A binder at this site had to cover a mostly helical surface where greasy side chains lie among charged and polar ones, burying the former without leaving the latter short of partners. The target was a RelE/ParE family toxin from a type II toxin-antitoxin system, and the binder was a nanobody. All structures here were computed, and every outcome reflects a prediction about the interface, not a measured affinity.

Target sequence: MCAQVKRLIFRAAATADLRAIARSTRADWGDEQAATYVAALRLSIKSLLQFGQRFPQHEETHRGLRKMRSGHHLVFYLVADDVVEIVRILHERMDTGARLGE

Starting nanobody: QVQLVESGGRLVQTGGSLRLSCAASGDTSSIDVMGWFRQAPGKEREFVAAISWSGGSAYYADSVAGRFTISRDNAKNTVALQMNSLKPEDTAIYYCAALSDGDELSAYGYWGQGTQVTVSS

A model of the two together, with the target as the first chain:
Amino acid sequence: MCAQVKRLIFRAAATADLRAIARSTRADWGDEQAATYVAALRLSIKSLLQFGQRFPQHEETHRGLRKMRSGHHLVFYLVADDVVEIVRILHERMDTGARLGE
Amino acid sequence: QVQLVESGGRLVQTGGSLRLSCAASGDTSSIDVMGWFRQAPGKEREFVAAISWSGGSAYYADSVAGRFTISRDNAKNTVALQMNSLKPEDTAIYYCAALSDGDELSAYGYWGQGTQVTVSS
């Protein structure tokens, strides 16, 4: 029996979010600490391929939209069939309602 | 392929200490970072701690900072999590994780099967 394969995709805004986080953390903490933080964030996102449906969080702004905390950031994502789609990655202190509407 | 095996999870009392260990085997030369995640019943998996494989720099979730220490032994391809001042909220299955080098699409994540930590009052 073949295990169900899930794919990870990023919306353009989420890719830009990740790159901005890498830049800002590098500026704030230096190269090595920022690399560790960003790698931990990327690991958290990868974990959604195995556990993204197990305990879904409450929807905040869109039907089916889920939220996962990783460090100081919130990862917003959707799960459909065999795809996990990363919608946005926002700092925990941002106005997430306004940013998700973009 | 990388395989990760956790050990050390058990029942401890509030205020106690526990050390978890994770052994990595297989194609470990590509590992960029290793870390620990945990999942309590009815909750999402959450990040606990990570350590750079080459540089040894560590990052901790706020909920465990100051109480937990992650360390690595590259000669033995192991990572440890020293957990002090344990609270009932720390009760969870703890998973070892590793991220290979690469960008956000090409890097691969590896996960262990988990080890149960239970903190009683």
């Amino acid at each position: 029996m073949c295990a169900q394969v899930k794919r990870l995709i990023f919306r353009a805004a989420a890719t830009a979010d990740l790159r901005a986080i890498a830049r800002s953390t590098r500026a704030d903490w230096g190269d090595e600490q920022a690399a560790t933080y960003v790698a931990a964030l990327r690991l958290s996102i990868k974990s959604l391929l195995q556990f993204g449906q197990r305990f879904p969080q409450h929807e905040e702004t869109h039907r089916g939209l889920r939220k996962m905390r990783s460090g100081h950031h919130l990862v917003f994502y959707l799960v459909a069939d065999d795809v996990v789609e990363i919608v946005r990655i926002l700092h925990e202190r941002m106005d997430t309602g306004a940013r998700l509407g973009e | 392929q990388v395989q990760l095996v956790e050990s050390g999870g058990r029942l401890v009392q509030t205020g106690g200490s526990l050390r978890l260990s994770c052994a990595a085997s297989g194609d470990t030369s590509s590992i960029d970072v290793m870390g620990w995640f945990r999942q309590a019943p009815g909750k999402e998996r959450e990040f606990v701690a990570a350590i750079s494989w080459s540089g040894g720099s560590a990052y901790y979730a706020d909920s465990v900072a100051g109480r937990f220490t992650i360390s690595r032994d590259n000669a033995k391809n192991t990572v440890a999590l020293q957990m002090n001042s344990l609270k009932p909220e720390d009760t969870a299955i703890y998973y070892c994780a590793a991220l290979s080098d690469g960008d956000e699409l090409s890097a691969y994540g590896y996960w262990g099967q988990g080890t149960q930590v239970t903190v009683s009052s």

Numbering runs sequentially along each chain, not by an antibody scheme. Every change was made in the binder, and each trial was compared with the parent sequence, meaning the best design up to that point.

With L99R+A107G introduced in the first trial, predicted affinity fell sharply. In the parent, the binder's CDR3 residue L99 lay against target A39, R42 and L43, while A107 made a backbone hydrogen bond to target K46. The variant could not be placed reliably. An arginine beside R42 and K46 may have been repelled, although glycine could also have loosened the loop.

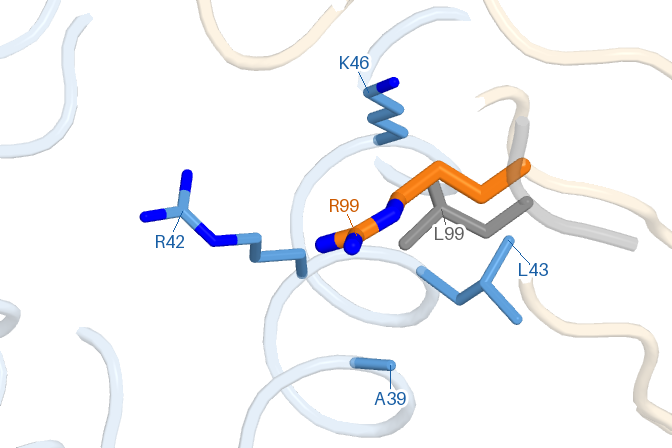
L99R near target A39, R42, L43 and K46, with the old side chain gray, the new one orange and target residues blue. The close-ups each come from a single predicted structure, whose polar contacts are dashed; the description keeps to bonds found in a majority of the models.

Honestly, the S57Y+Y59R mutant looked like a step backward in the prediction. In CDR2, Y57 still touched target E32 but lacked the serine's hydrogen bond to target Q33, and the neighboring A58 lost its backbone bond to Q33 too. R59 kept contact with target Y37 but exchanged G71 for W29 and T36. The loop had probably shifted off its polar anchor.

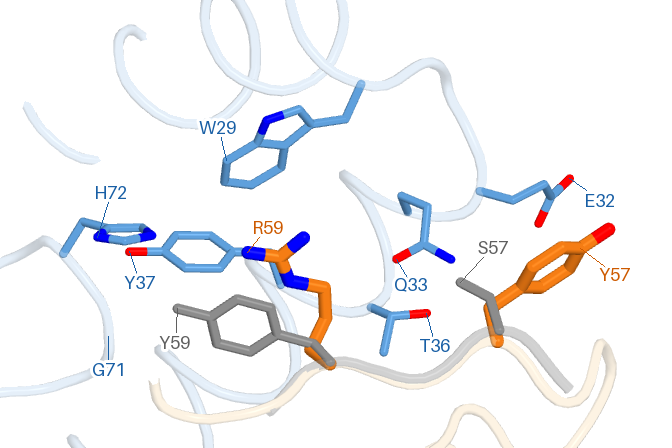
S57Y and Y59R near target W29, E32, Q33, T36, Y37 and G71.

The bottom line on I51T+G109N was much poorer predicted binding. Binder I51 had only grazed target T36, as G109 had target L43 and K46, yet no dependable complex emerged. Such faint contacts did not explain the result.

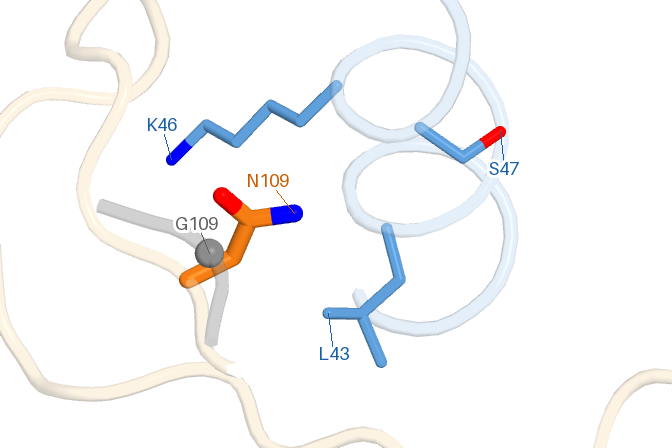
G109N beside target L43, K46 and S47.

In silico, L99I+A107G lowered affinity for the target. I99 stayed against target R42 and L43 but traded A39 for K46, and G107 kept the backbone bond to K46. New contacts elsewhere, including a salt bridge from binder D32 to target R42, did not rescue the design. Isoleucine's branching or glycine's flexibility may have been responsible.

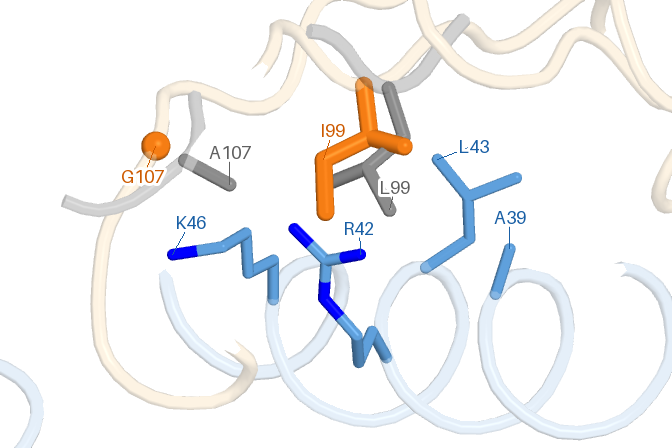
L99I and A107G with target A39, R42, L43 and K46.

Predicted binding by the D32E+G55S variant surpassed that of the parent sequence. In CDR1, D32 had scarcely reached target A39, whereas the new glutamate formed a salt bridge with target R42, plausibly helped by its extra methylene. In CDR2, S55 rested against the target's E32, which glycine had only brushed. Binder L105 and Y108 also gained contact with target L18 and L49, respectively. Both changes were carried forward in the new parent.

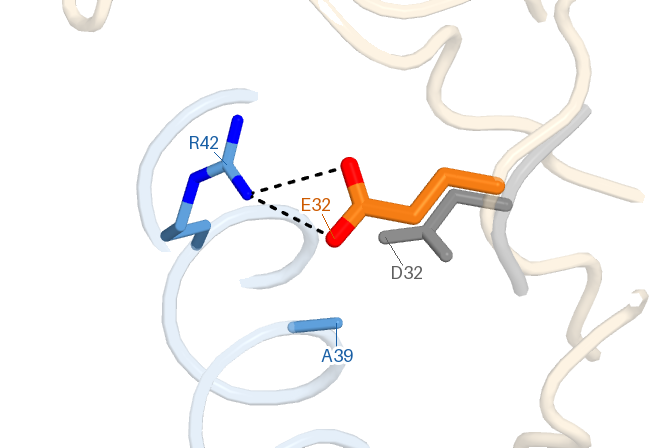
D32E beside target A39 and R42.

With L99R+G109N introduced, computed affinity dropped steeply. Binder L99 had been nestled among target A39, R42, L43 and K46, with G109 just skimming K46, and the variant had no trustworthy placement. Each change had already appeared in a pair that behaved this way, so neither could be singled out.

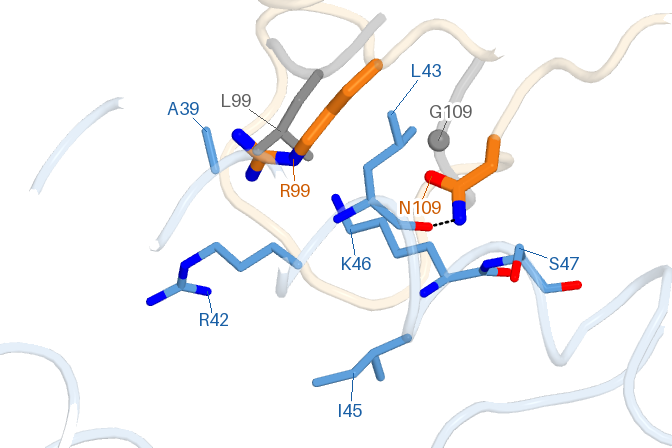
L99R and G109N near target A39, R42, L43, K46 and S47.

Frankly, the modelled S55Y+S57Y mutant looked like a long step backward. Y55 still met the target's E32, but Y57 merely leaned on target Q33 and T36, where serine had made hydrogen bonds. Binder A58 again lost its backbone bond to Q33, and L105 lost one to target K46. Both designs with tyrosine at 57 had lost the A58 bond, suggesting that a ring there kept the loop from seating closely.

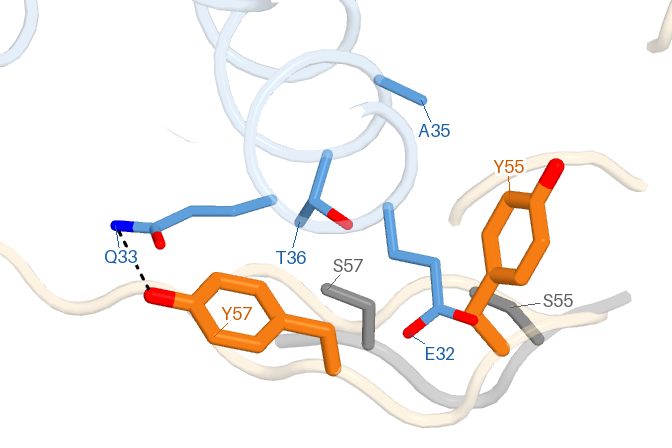
S55Y and S57Y beside target E32, Q33, A35 and T36.

For Y108I+G109L, the bottom line was poorer predicted binding. Binder Y108 had touched target V5 and L49 and hydrogen-bonded to the backbone of K6; isoleucine, shorter and without a hydroxyl, held no lasting contact. L109 did settle against target L43, K46 and S47, but binder R45 lost its hydrogen bond to S47, and binder D62 came near the like-charged target E92. The added nonpolar contact apparently did not cover these costs.

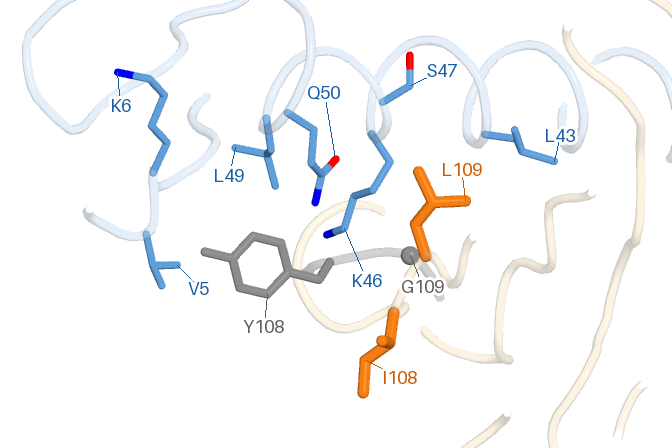
Y108I and G109L near target V5, K6, L43, K46, S47 and L49.

In silico, Y59A+L105I greatly reduced affinity. Alanine gave up the binder tyrosine's contacts with target Y37 and G71. I105 left target F10 and L18, against which leucine had rested, and lost the backbone bond to target K46, as did its neighbor E104. Weakening CDR2 and CDR3 together probably accounted for the size of the loss.

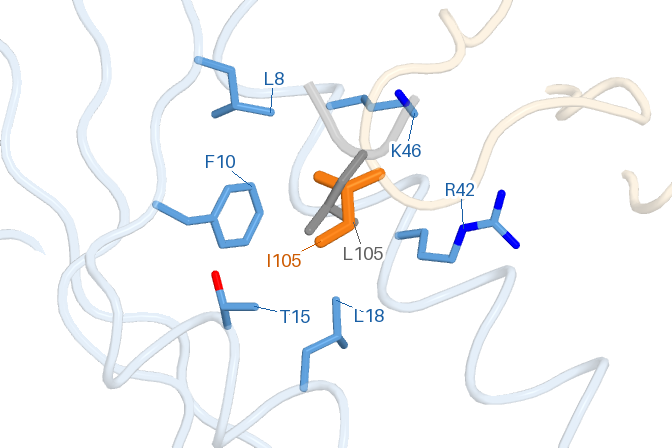
L105I near target L8, F10, L18 and K46.

Predicted binding by the E32D+E104S variant trailed that of the parent. Returning binder position 32 to aspartate removed the salt bridge with target R42, and S104 lacked the glutamate's backbone bond to target K46. Both shorter residues were left at the fringe of contact, and either could have mattered.

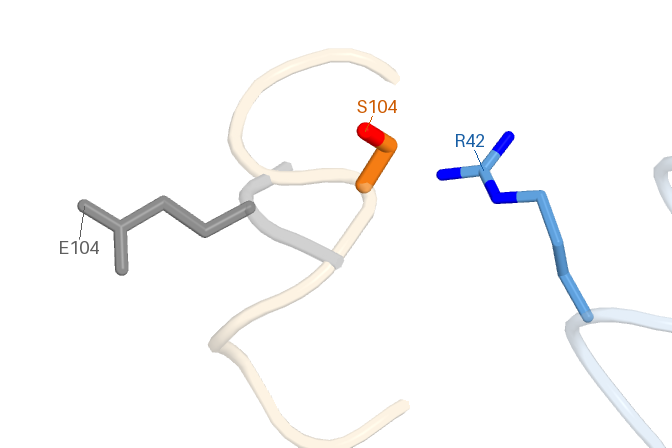
E104S beside target R42.

With S55G+G109S introduced, computed affinity held about steady, and the parent was retained. G55 drew back from the target's E32, while S109 made fuller contact with target K46. Binder E104 gained contact with target F10 and L18 as L105 let go of L18. Serine at 55 therefore seemed dispensable, unless S109 was compensating for its removal.

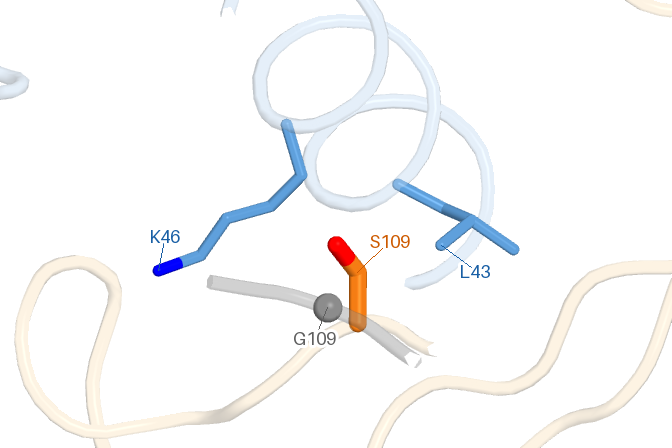
G109S beside target L43 and K46.

Honestly, the Y59F+A98G mutant looked like a setback in the model. F59 preserved the contacts with target Y37 and G71, and G98, like alanine, hardly touched target L43. Binder S57, L99 and L105 lost contacts with target T36, K46 and L18, respectively, but the previous trial had tolerated the same losses. The contacts left this result unexplained.

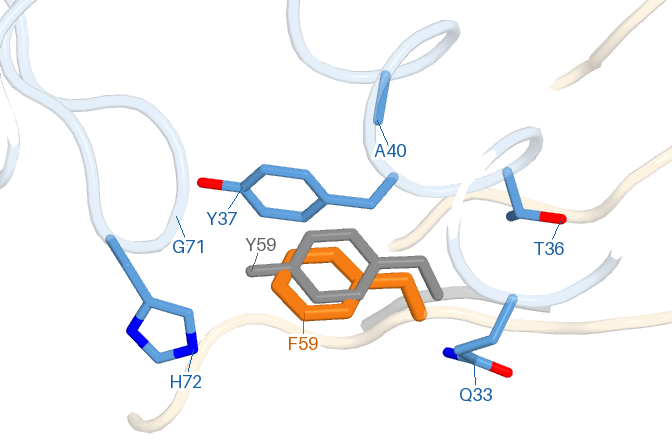
Y59F near target Q33, T36, Y37 and G71.

The bottom line on V33L+D101K was improved predicted binding. In CDR1, V33 had touched target A39 and L43; leucine kept these and extended to T36 and A40, where small side chains plausibly left room for it. Binder position 101 made no persistent contact as either aspartate or lysine. Elsewhere, binder G102 gained a backbone bond to target R42, while binder R45 lost its bond to target S47. Better packing was the more visible explanation, but the charge reversal could also have contributed. Both changes passed into the new parent.

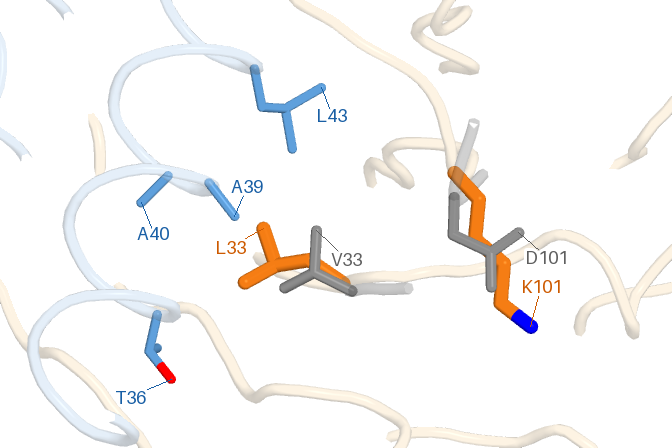
V33L and D101K, shown with target T36, A39, A40 and L43.

In silico, E104V+A107K cut affinity severely. Binder E104 had lain against target F10 and L18, and both it and A107 had made backbone bonds to target K46. V104 kept no stable contact, K107 only brushed K46, and binder L105 lost its bond there as well. Removing an acid and adding a base near this lysine may have displaced the loop, showing how backbone bonds can depend on side chains.

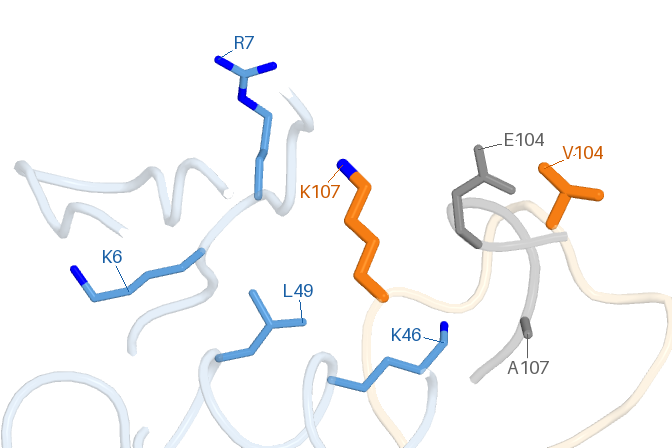
E104V and A107K near target K6, R7, K46 and L49, with the old binder laid onto the new pose.

Predicted binding by the D103W+E104Q variant fell short of the parent's. W103 lost the aspartate's backbone bond to target R42. Q104 preserved the bond to target K46 but no longer rested against F10 and L18. Stripping acidic groups from a loop facing arginine and lysine may have weakened its attraction, though tryptophan's bulk was another candidate.

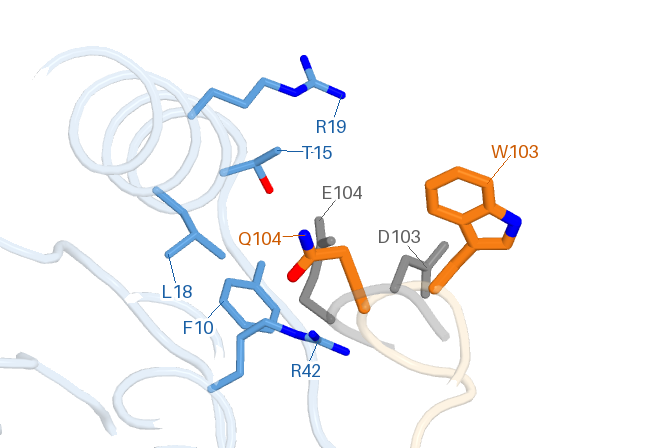
D103W and E104Q near target F10, T15, L18, R19 and R42.

With A58S+L99F introduced, modelled affinity plunged. Binder A58 had supplied a backbone bond to target Q33, and L99 had fitted against target A39, R42 and L43, but the variant found no convincing orientation. A rigid ring may have fitted poorly in leucine's place, although the serine was never tested alone.

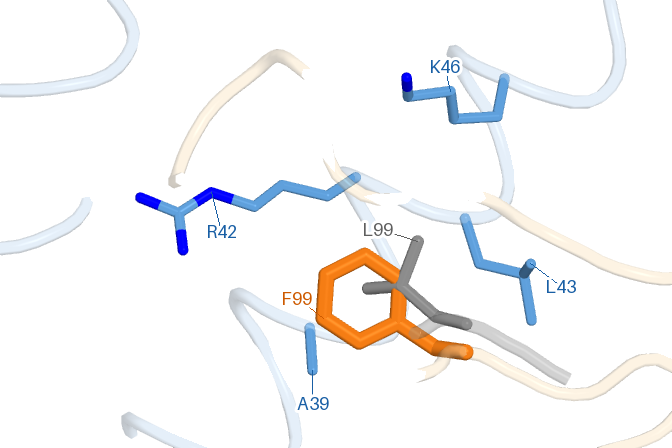
L99F beside target A39, R42, L43 and K46.

The best design overall was the starting nanobody with D32E+V33L+G55S+D101K. It was predicted to bind far better than the start, and its interface was modelled with confidence.

Final nanobody: QVQLVESGGRLVQTGGSLRLSCAASGDTSSIELMGWFRQAPGKEREFVAAISWSSGSAYYADSVAGRFTISRDNAKNTVALQMNSLKPEDTAIYYCAALSKGDELSAYGYWGQGTQVTVSS

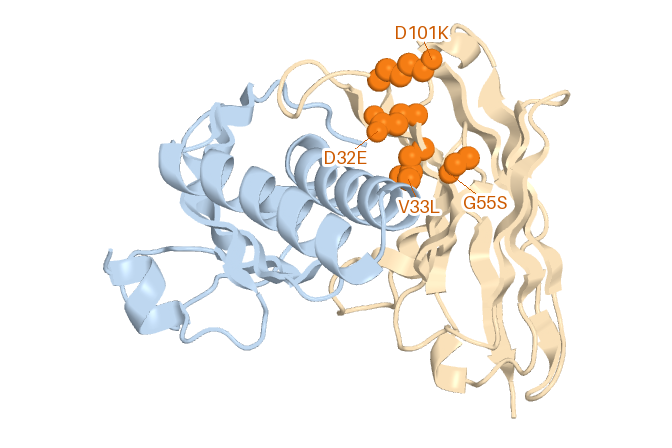
The whole final complex, with the target pale blue, the binder pale orange and side chains that differ from the start as orange spheres.

Because changes always came in pairs, the preferences of individual positions remained inferences. The predictions favored a nonpolar center over target A39, A40 and L43, with leucines at binder positions 33 and 99, supported by A97 and framework F37, F47 and W111. Beside it, they favored glutamate at binder 32 to pair with target R42, and a CDR3 whose backbone bonded to R42 and K46. That loop did best with acidic D103 and E104, leucine at 105 against target F10, a small alanine at 107 and tyrosine at 108. In CDR2, they favored a small hydrogen-bonding serine at 57 beside target Q33 and T36, alanine at 58, and tyrosine at 59 against target Y37 and G71. Glycine or serine appeared acceptable at binder 55 and 109.

The predictions disfavored designs with basic residues at binder 99 or 107, near target R42 and K46, with isoleucine or phenylalanine at 99, with bulky rings at 57, or with asparagine or leucine at 109. Designs that gave up the CDR3 acids or the backbone bonds to target Q33 and K46 were likewise predicted to bind less well.